# Substitutions in a minibinder against protein-S-isoprenylcysteine methyltransferase

The target is protein-S-isoprenylcysteine methyltransferase from Pseudomonadota.

Target sequence: MRFLETRIPAPFVAIAIAAGMWLLPRAQALPDAIDVLRLATIDLSMNLSAVVALAAFAGFWKARTTINPLKPDRASVLVTHGIYRFTRNPMYLSLLLLLVAYASELGSWVAFAGPAVYVVYITRFQIVPEERILASKFGDEFAQYKRRVRRWI

Starting binder sequence: HPPPPGEILSPEERERRLEEAEQEVEDAVEDAFEAIRRGSPEARRAQVAAVLVISEKLDYMYFLANQ

Predicted starting complex, target first:
Amino acid sequence: MRFLETRIPAPFVAIAIAAGMWLLPRAQALPDAIDVLRLATIDLSMNLSAVVALAAFAGFWKARTTINPLKPDRASVLVTHGIYRFTRNPMYLSLLLLLVAYASELGSWVAFAGPAVYVVYITRFQIVPEERILASKFGDEFAQYKRRVRRWI
Amino acid sequence: HPPPPGEILSPEERERRLEEAEQEVEDAVEDAFEAIRRGSPEARRAQVAAVLVISEKLDYMYFLANQ
Repeated sequence: MRFLETRIPAPFVAIAIAAGMWLLPRAQALPDAIDVLRLATIDLSMNLSAVVALAAFAGFWKARTTINPLKPDRASVLVTHGIYRFTRNPMYLSLLLLLVAYASELGSWVAFAGPAVYVVYITRFQIVPEERILASKFGDEFAQYKRRVRRWI
Repeated sequence: HPPPPGEILSPEERERRLEEAEQEVEDAVEDAFEAIRRGSPEARRAQVAAVLVISEKLDYMYFLANQ
């Protein structure tokens, strides 16, 4: 299955999974406490998704702008600060949070298969190949980063 | 918009594509910030769209920066 590695952009994967989730049954008549939890989870997941995405951009931007101007063709960047101190993959995490919000909107337990499939797919076909590239480019620096920070959270 | 596998861009073309992607992300960040400020259900769709753009373009920028 290595031929699928990095071929499909993560947002497209997330959209495809969401489309499949659209076909799943929606919850009916949830108990009040569970419905409150559902609504809180939707709101929290949506807001965290945006915050994580913004933080990921800020971290990348900071890392990119600290490249030594006396070496203008130095293009390699390993981002390890900001939000990247909490997760190695904030971009994929922000999309996961959108799928969690959608699963919560649907309200049935089976809907959370969507986020689970997303995590498995992105780990196998996006994260693992990217880790191989980063390991080859940054060696020990990336190895140390991997020991400090988890792939997801 | 990702380049074909194995394509090596010149340093000048890589920087141009980085600048283009950065502009797209900056626009999406502004959209996301405005959507968060409004906080309405209608703004949530704009928030989702902005997050999708940020995710796609940032992944592309990371690839270009480490090509």

Every binding outcome here comes from scoring a predicted interface, so structures and outcomes alike are computed, not measured.

## 1. E15→R and N66→S

Combining E15→R in binder helix 1 with N66→S in helix 2 is predicted to be deleterious. In the starting design, E15 forms a salt bridge with target R64, while N66 hydrogen-bonds to target V77 and K137. Arginine may repel R64 and serine may be too short, but the mutant cannot be placed reliably on the target. The starting design remains the reference.

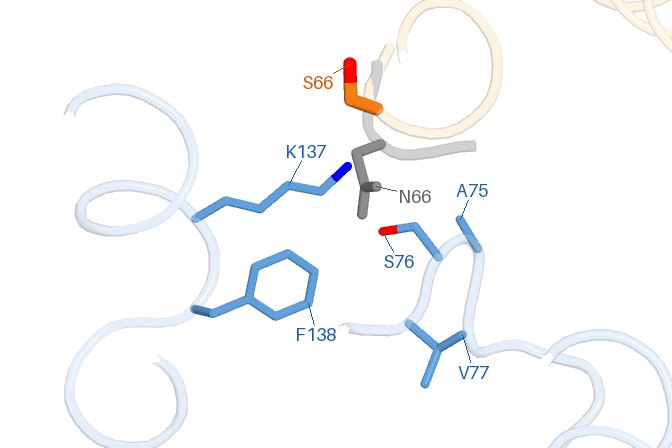
N66→S near target S76, V77 and K137, with the old side chain gray, the new one orange and target residues blue. In every panel, a dashed line is a polar contact in that particular model; a bond that most other predictions lack is treated as absent in the text.

## 2. L58→G and A65→E

With L58→G and A65→E, both in helix 2, predicted binding is weaker. Binder L58 normally nestles among target A56, F57, F60 and M91, and A65 meets F60 and V77. No dependable binding mode emerges. Stripping away the leucine, loosening the helix with glycine and placing a charge against nonpolar residues could all contribute.

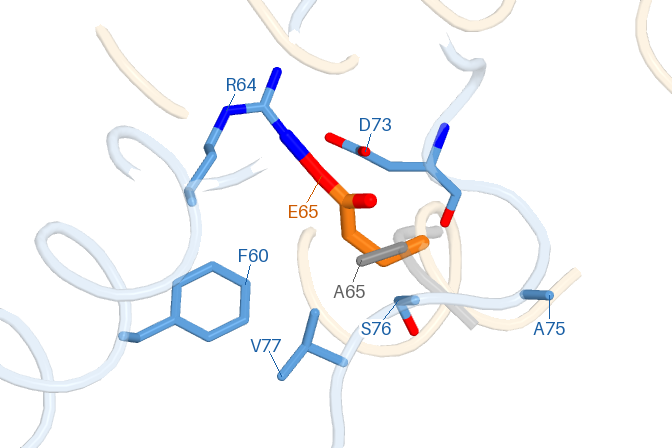
A65→E beside target F60, R64 and V77.

## 3. D59→Q and A65→L

D59→Q and A65→L in helix 2 improve the modelled interface greatly. Binder D59 sits close to target E130, another negative charge, whereas neutral Q59 hydrogen-bonds to E130 and rests against Y92. L65 keeps alanine's partners, target F60 and V77, with a larger nonpolar side chain, and binder S55 gains a hydrogen bond to target S94. Relief of repulsion and fuller packing are both plausible causes. This mutant becomes the reference.

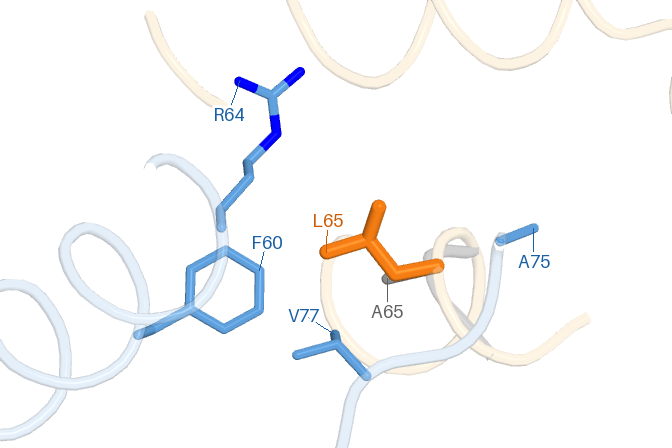
A65→L with target F60, R64 and V77.

## 4. R44→Y and M61→L

The helix 2 pair R44→Y and M61→L is far inferior by the score. Tyrosine keeps the contact with target M46 but forfeits arginine's salt bridge to D43. Leucine, like methionine, touches target F60. Binder Q47 and S55 also lose hydrogen bonds, so weakened polar anchoring may matter, though neither substitution can be blamed alone.

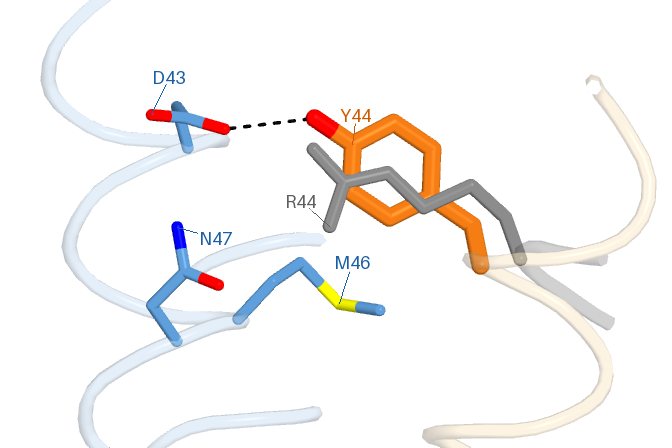
R44→Y near target D43, M46 and N47.

## 5. L18→Y and E56→D

With L18→Y in helix 1 and E56→D in helix 2, the modelled interface deteriorates. Binder L18 only grazes target R64, while tyrosine reaches L70. Either acid at position 56 contacts target P11. New packing appears elsewhere, but perhaps too little to offset the hydrogen bonds lost from binder S55 and N66.

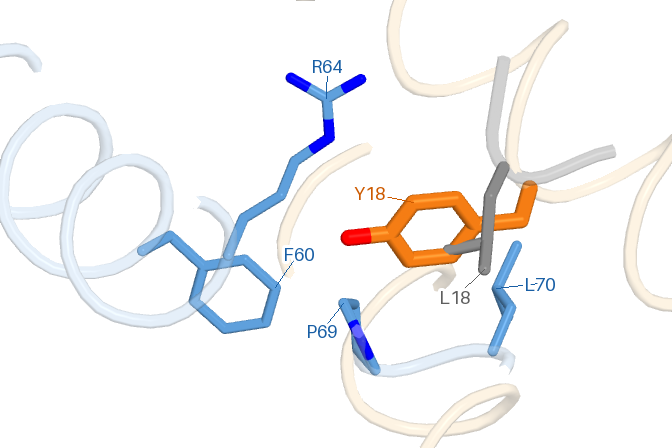
L18→Y among target R64, P69 and L70.

## 6. E26→V

The single substitution E26→V in helix 1 is predicted to be beneficial. Glutamate only brushes target F57 and valine has no lasting partner, so direct contacts do not explain the gain. The binder may settle differently: its L18 and V51 now meet target R64 and S94, and its Q59 hydrogen-bonds to the backbone of target A10, although other contacts lapse. V26 joins the reference.

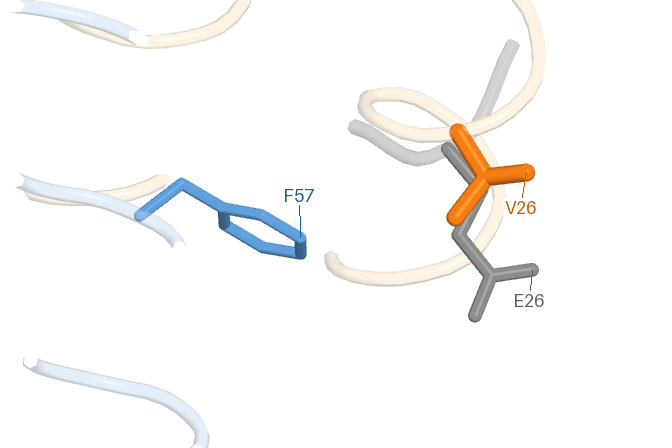
E26→V and target F57.

## 7. E22→L and Y62→F

E22→L in helix 1 and Y62→F in helix 2 make predicted binding much weaker. Leucine lies against target F57 and W61, giving up glutamate's salt bridge to R64. Without its hydroxyl, the ring at binder position 62 leaves target F60 for E130 and I133, while keeping L134. Either the lost charge or the displaced ring could be responsible.

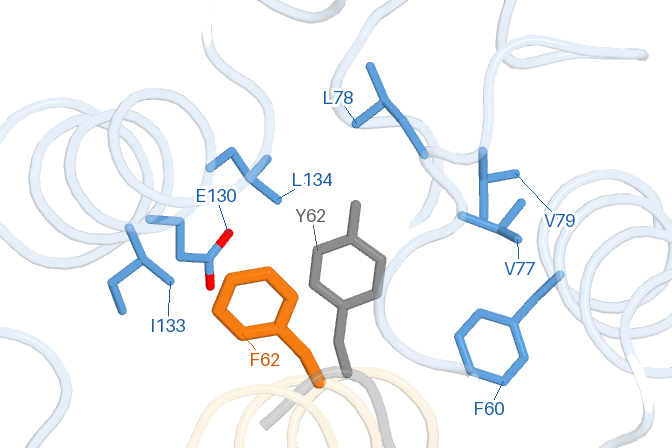
Y62→F amid target F60, E130, I133 and L134.

## 8. N66→Y

N66→Y, at the end of helix 2, is predicted to be neutral. Asparagine touches target K137, and tyrosine adds L134, F138 and a hydrogen bond to the V77 backbone. Binder L65 meanwhile loses target V77, which may cancel the gain. The reference keeps N66.

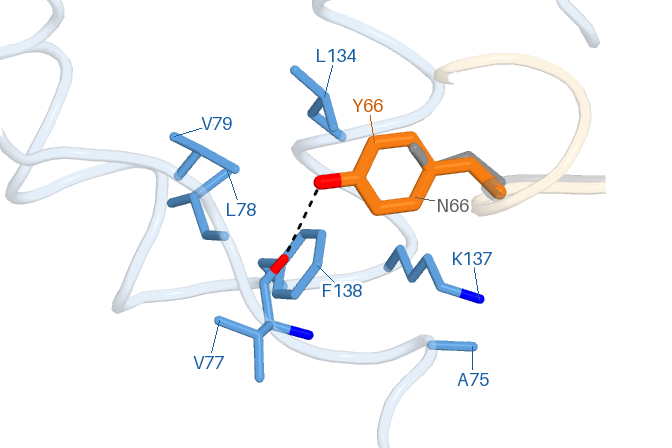
N66→Y with target V77, L134, K137 and F138.

## 9. E56→R

The E56→R mutant, altered in helix 2, is less likely to bind, by the model. Glutamate rests against target P11, whereas arginine only skims P11 and F12. The long, positive side chain may fit this spot poorly, although the contacts reveal no specific repulsion.

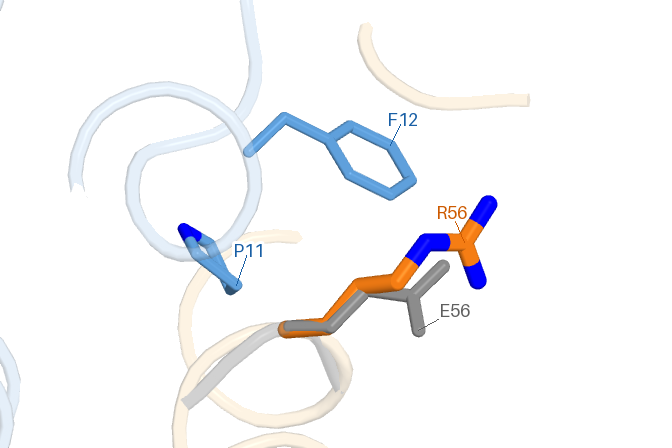
E56→R beside target P11 and F12.

## 10. E22→R and D31→Y

Together, E22→R and D31→Y in helix 1 give stronger predicted binding. Arginine abandons the salt bridge with target R64 and lies along F57 and W61, aromatic rings that generally suit its flat, positive head. Binder I54 and M61 gain contacts with target L54 and W61. Position 31 has no persistent target contact in either form, though an indirect contribution remains possible. Both substitutions enter the reference.

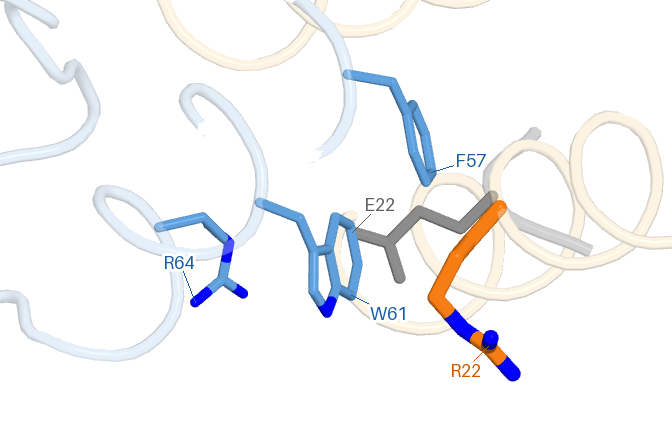
E22→R near target F57, W61 and R64.

## 11. R22→E and L58→N

When the reversion R22→E accompanies L58→N in helix 2, the modelled interface deteriorates sharply. Glutamate recovers its salt bridge to target R64 but leaves W61. Asparagine keeps leucine's nonpolar neighbors and hydrogen-bonds to the backbone of target A53, yet burying an amide there is probably costly. Binder Q59 also loses its bonds to target A10 and Q126. The two substitutions' effects cannot be separated.

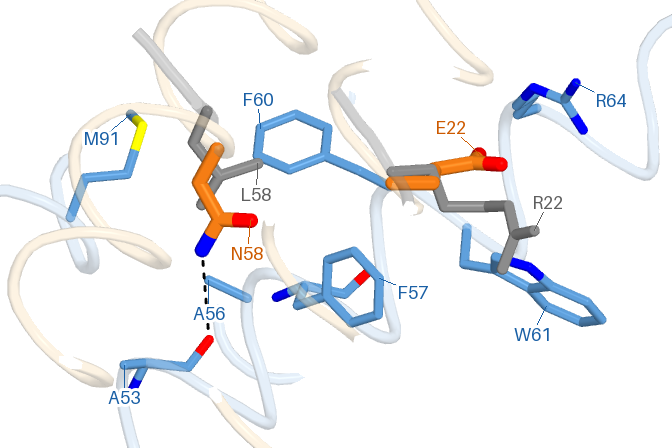
L58→N and R22→E with target A53, F57, F60, W61, R64 and M91.

## 12. E15→M and R22→K

E15→M and R22→K in helix 1 leave predicted binding about the same. Methionine reduces the salt bridge with target R64 to a glancing contact, while lysine covers F57 and W61 as arginine does. That bridge seems dispensable here, and either long, positive residue appears acceptable at binder position 22. The reference stands.

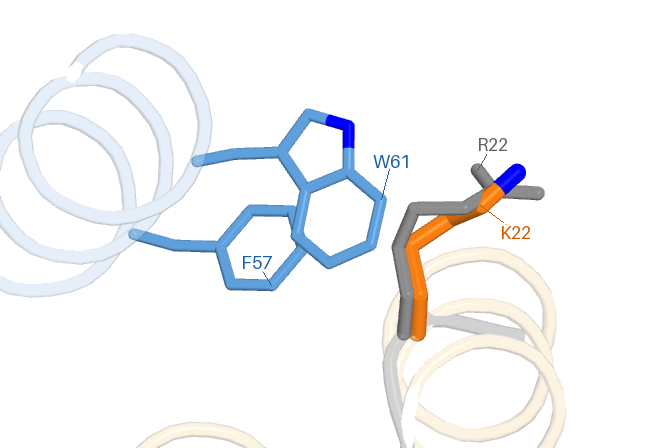
R22→K beside target F57 and W61.

## 13. E56→L and F63→G

A mutant with E56→L and F63→G in helix 2 is level with the reference by the score. Leucine exchanges a faint contact with target P11 for packing against P9, and glycine removes a ring that hardly reaches target R7. Both positions look peripheral, and neither substitution is retained.

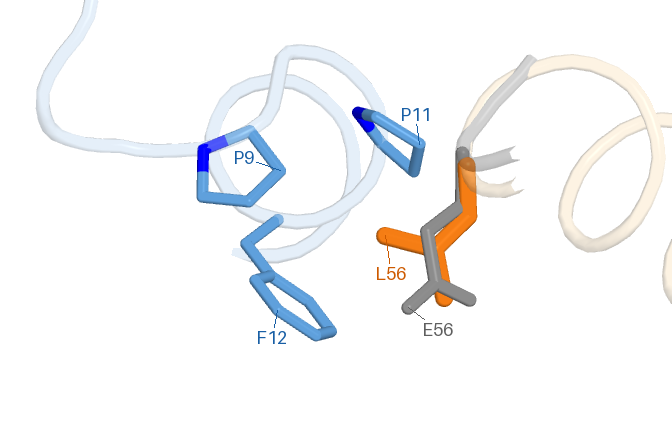
E56→L near target P9, P11 and F12.

## 14. L18→Y and Q59→M

Pairing L18→Y in helix 1 with Q59→M in helix 2 is predicted to be deleterious. Tyrosine makes firmer contact with target R64. Methionine touches target Y92 but cannot reproduce glutamine's hydrogen bonds to Y92, Q126 and the A10 backbone. Losing that network is a likely cost, although Y18 also appears in the inferior mutant 5 and may share responsibility.

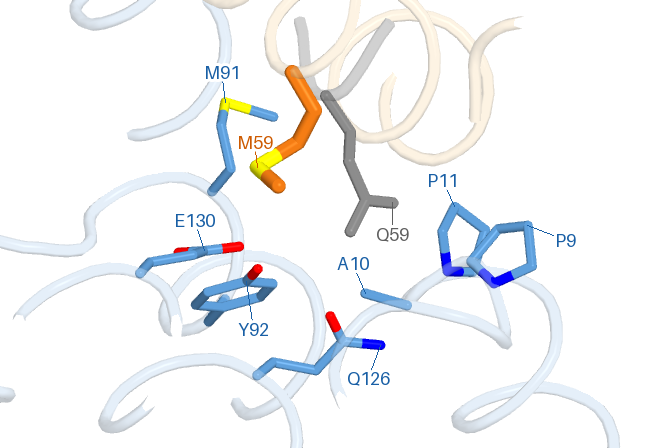
Q59→M among target A10, Y92 and Q126.

## 15. E19→L and V48→I

After E19→L in helix 1 and V48→I in helix 2, the modelled interface is no better or worse. Leucine leans on target W61, which glutamate scarcely reaches, and isoleucine meets target M46 and L98 just as valine does. The added nonpolar surface brings no evident benefit and is not kept.

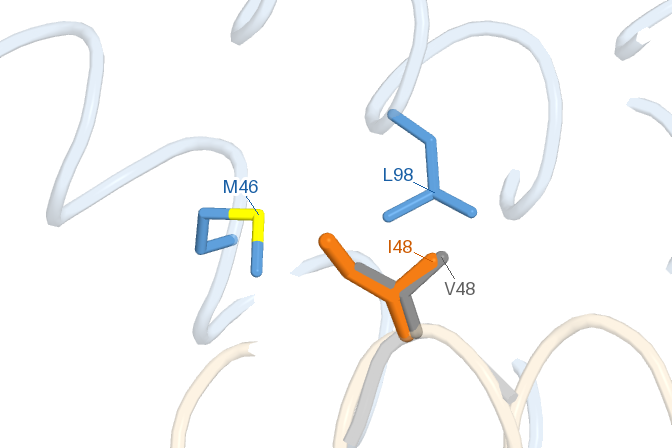
V48→I with target M46 and L98.

## 16. Y62→W and N66→W

Y62→W and N66→W, late in helix 2, are predicted to be neutral. W62 replaces tyrosine's light contacts with packing against target F60 and V79. W66 trades a backbone hydrogen bond to target K137 for packing on I133, L134 and K137. This region seems to accommodate large rings without rewarding them, and the reference is unchanged.

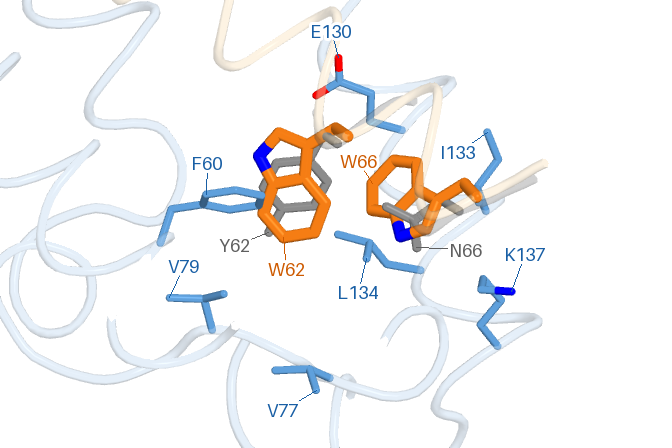
Y62→W and N66→W amid target F60, V79, I133, L134 and K137.

## 17. E19→D

With E19→D in helix 1, the binder is about as likely to bind, by the model. The shorter acid loses a marginal contact with target W61 that apparently contributes little. E19 stays.

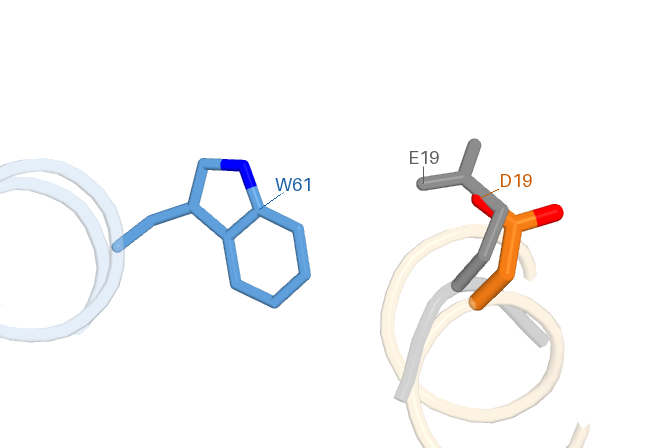
E19→D and target W61.

## 18. N66→Q

N66→Q at the end of helix 2 has no appreciable effect on predicted binding. Both residues hydrogen-bond to target K137 through their own backbone, which may explain why side-chain length matters little. The reference retains asparagine.

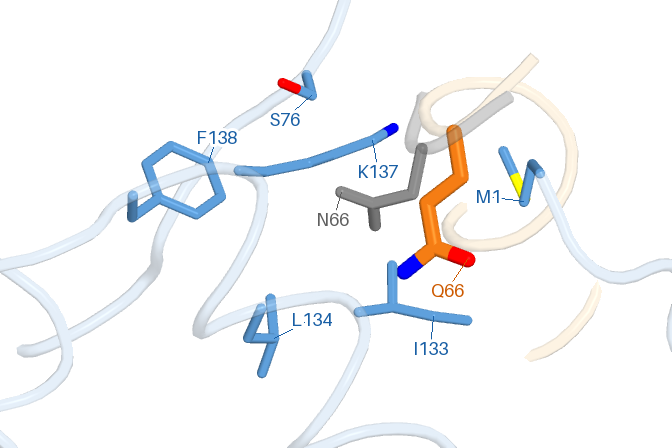
N66→Q near target L134, K137 and F138.

## 19. L52→K

L52→K, midway along helix 2, is predicted to be strongly deleterious. Leucine sits against target P11, and the lysine mutant yields no trustworthy complex. With target I15, L95 and L98 nearby, the likely problem is a charge forced into nonpolar surroundings without a partner.

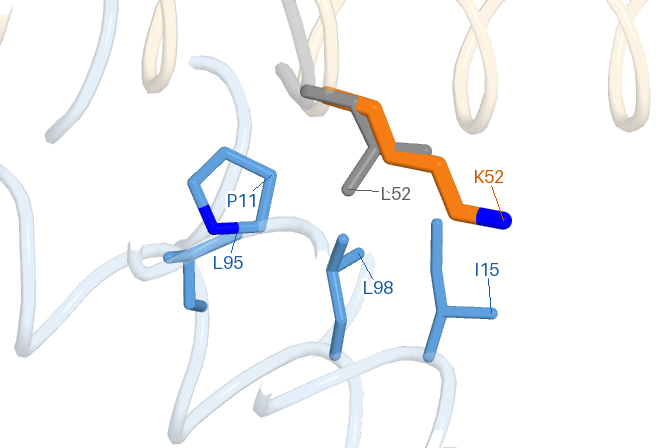
L52→K, overlaid on the reference pose, with target P11, I15, L95 and L98.

## The final design and what the target favors

The best design is mutant 10, far superior to the start by the score and with a confidently predicted interface. It carries E22→R, E26→V, D31→Y, D59→Q and A65→L.

Final binder sequence: HPPPPGEILSPEERERRLEEARQEVVDAVEYAFEAIRRGSPEARRAQVAAVLVISEKLQYMYFLLNQ

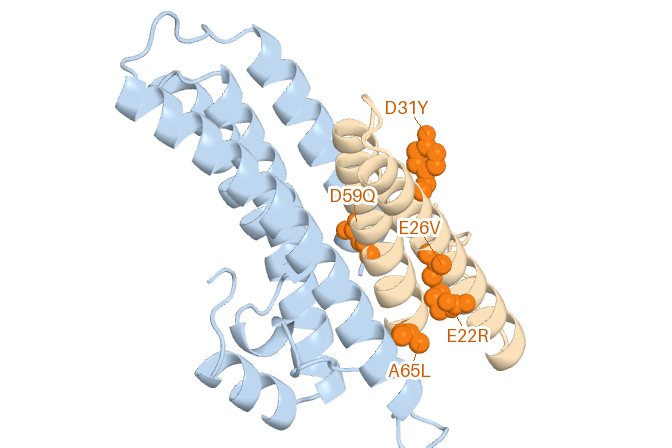
The final complex, with the target pale blue, the binder pale orange and side chains that differ from the start as orange spheres.

The predictions favor a largely nonpolar face on binder helix 2. Its V48, V51 and I54 cover target M46, A50, A53, L54 and L98, and its L52 meets target P11. Binder L58, M61 and L65 gather around target F60. Polar residues fit where they have partners: binder Q47 bonds to the backbone of target M46, and the neutral amide of Q59 links target A10, Y92 and Q126.

On helix 1, the favored designs place arginine or lysine at position 22 against target F57 and W61, with small nonpolar V25 and V29 on target F57 and L54. Valine is preferred to glutamate at position 26. Extra bulk at binder positions 19, 48, 62 and 66 brings no predicted gain.

The clearest things to avoid are lysine at 52 and arginine at 56, each tested alone. With less certainty, since the evidence comes from paired substitutions, the predictions also disfavor glycine or asparagine at 58, aspartate or methionine at 59, glutamate at 65, and the combinations Y44 with L61 and L22 with F62.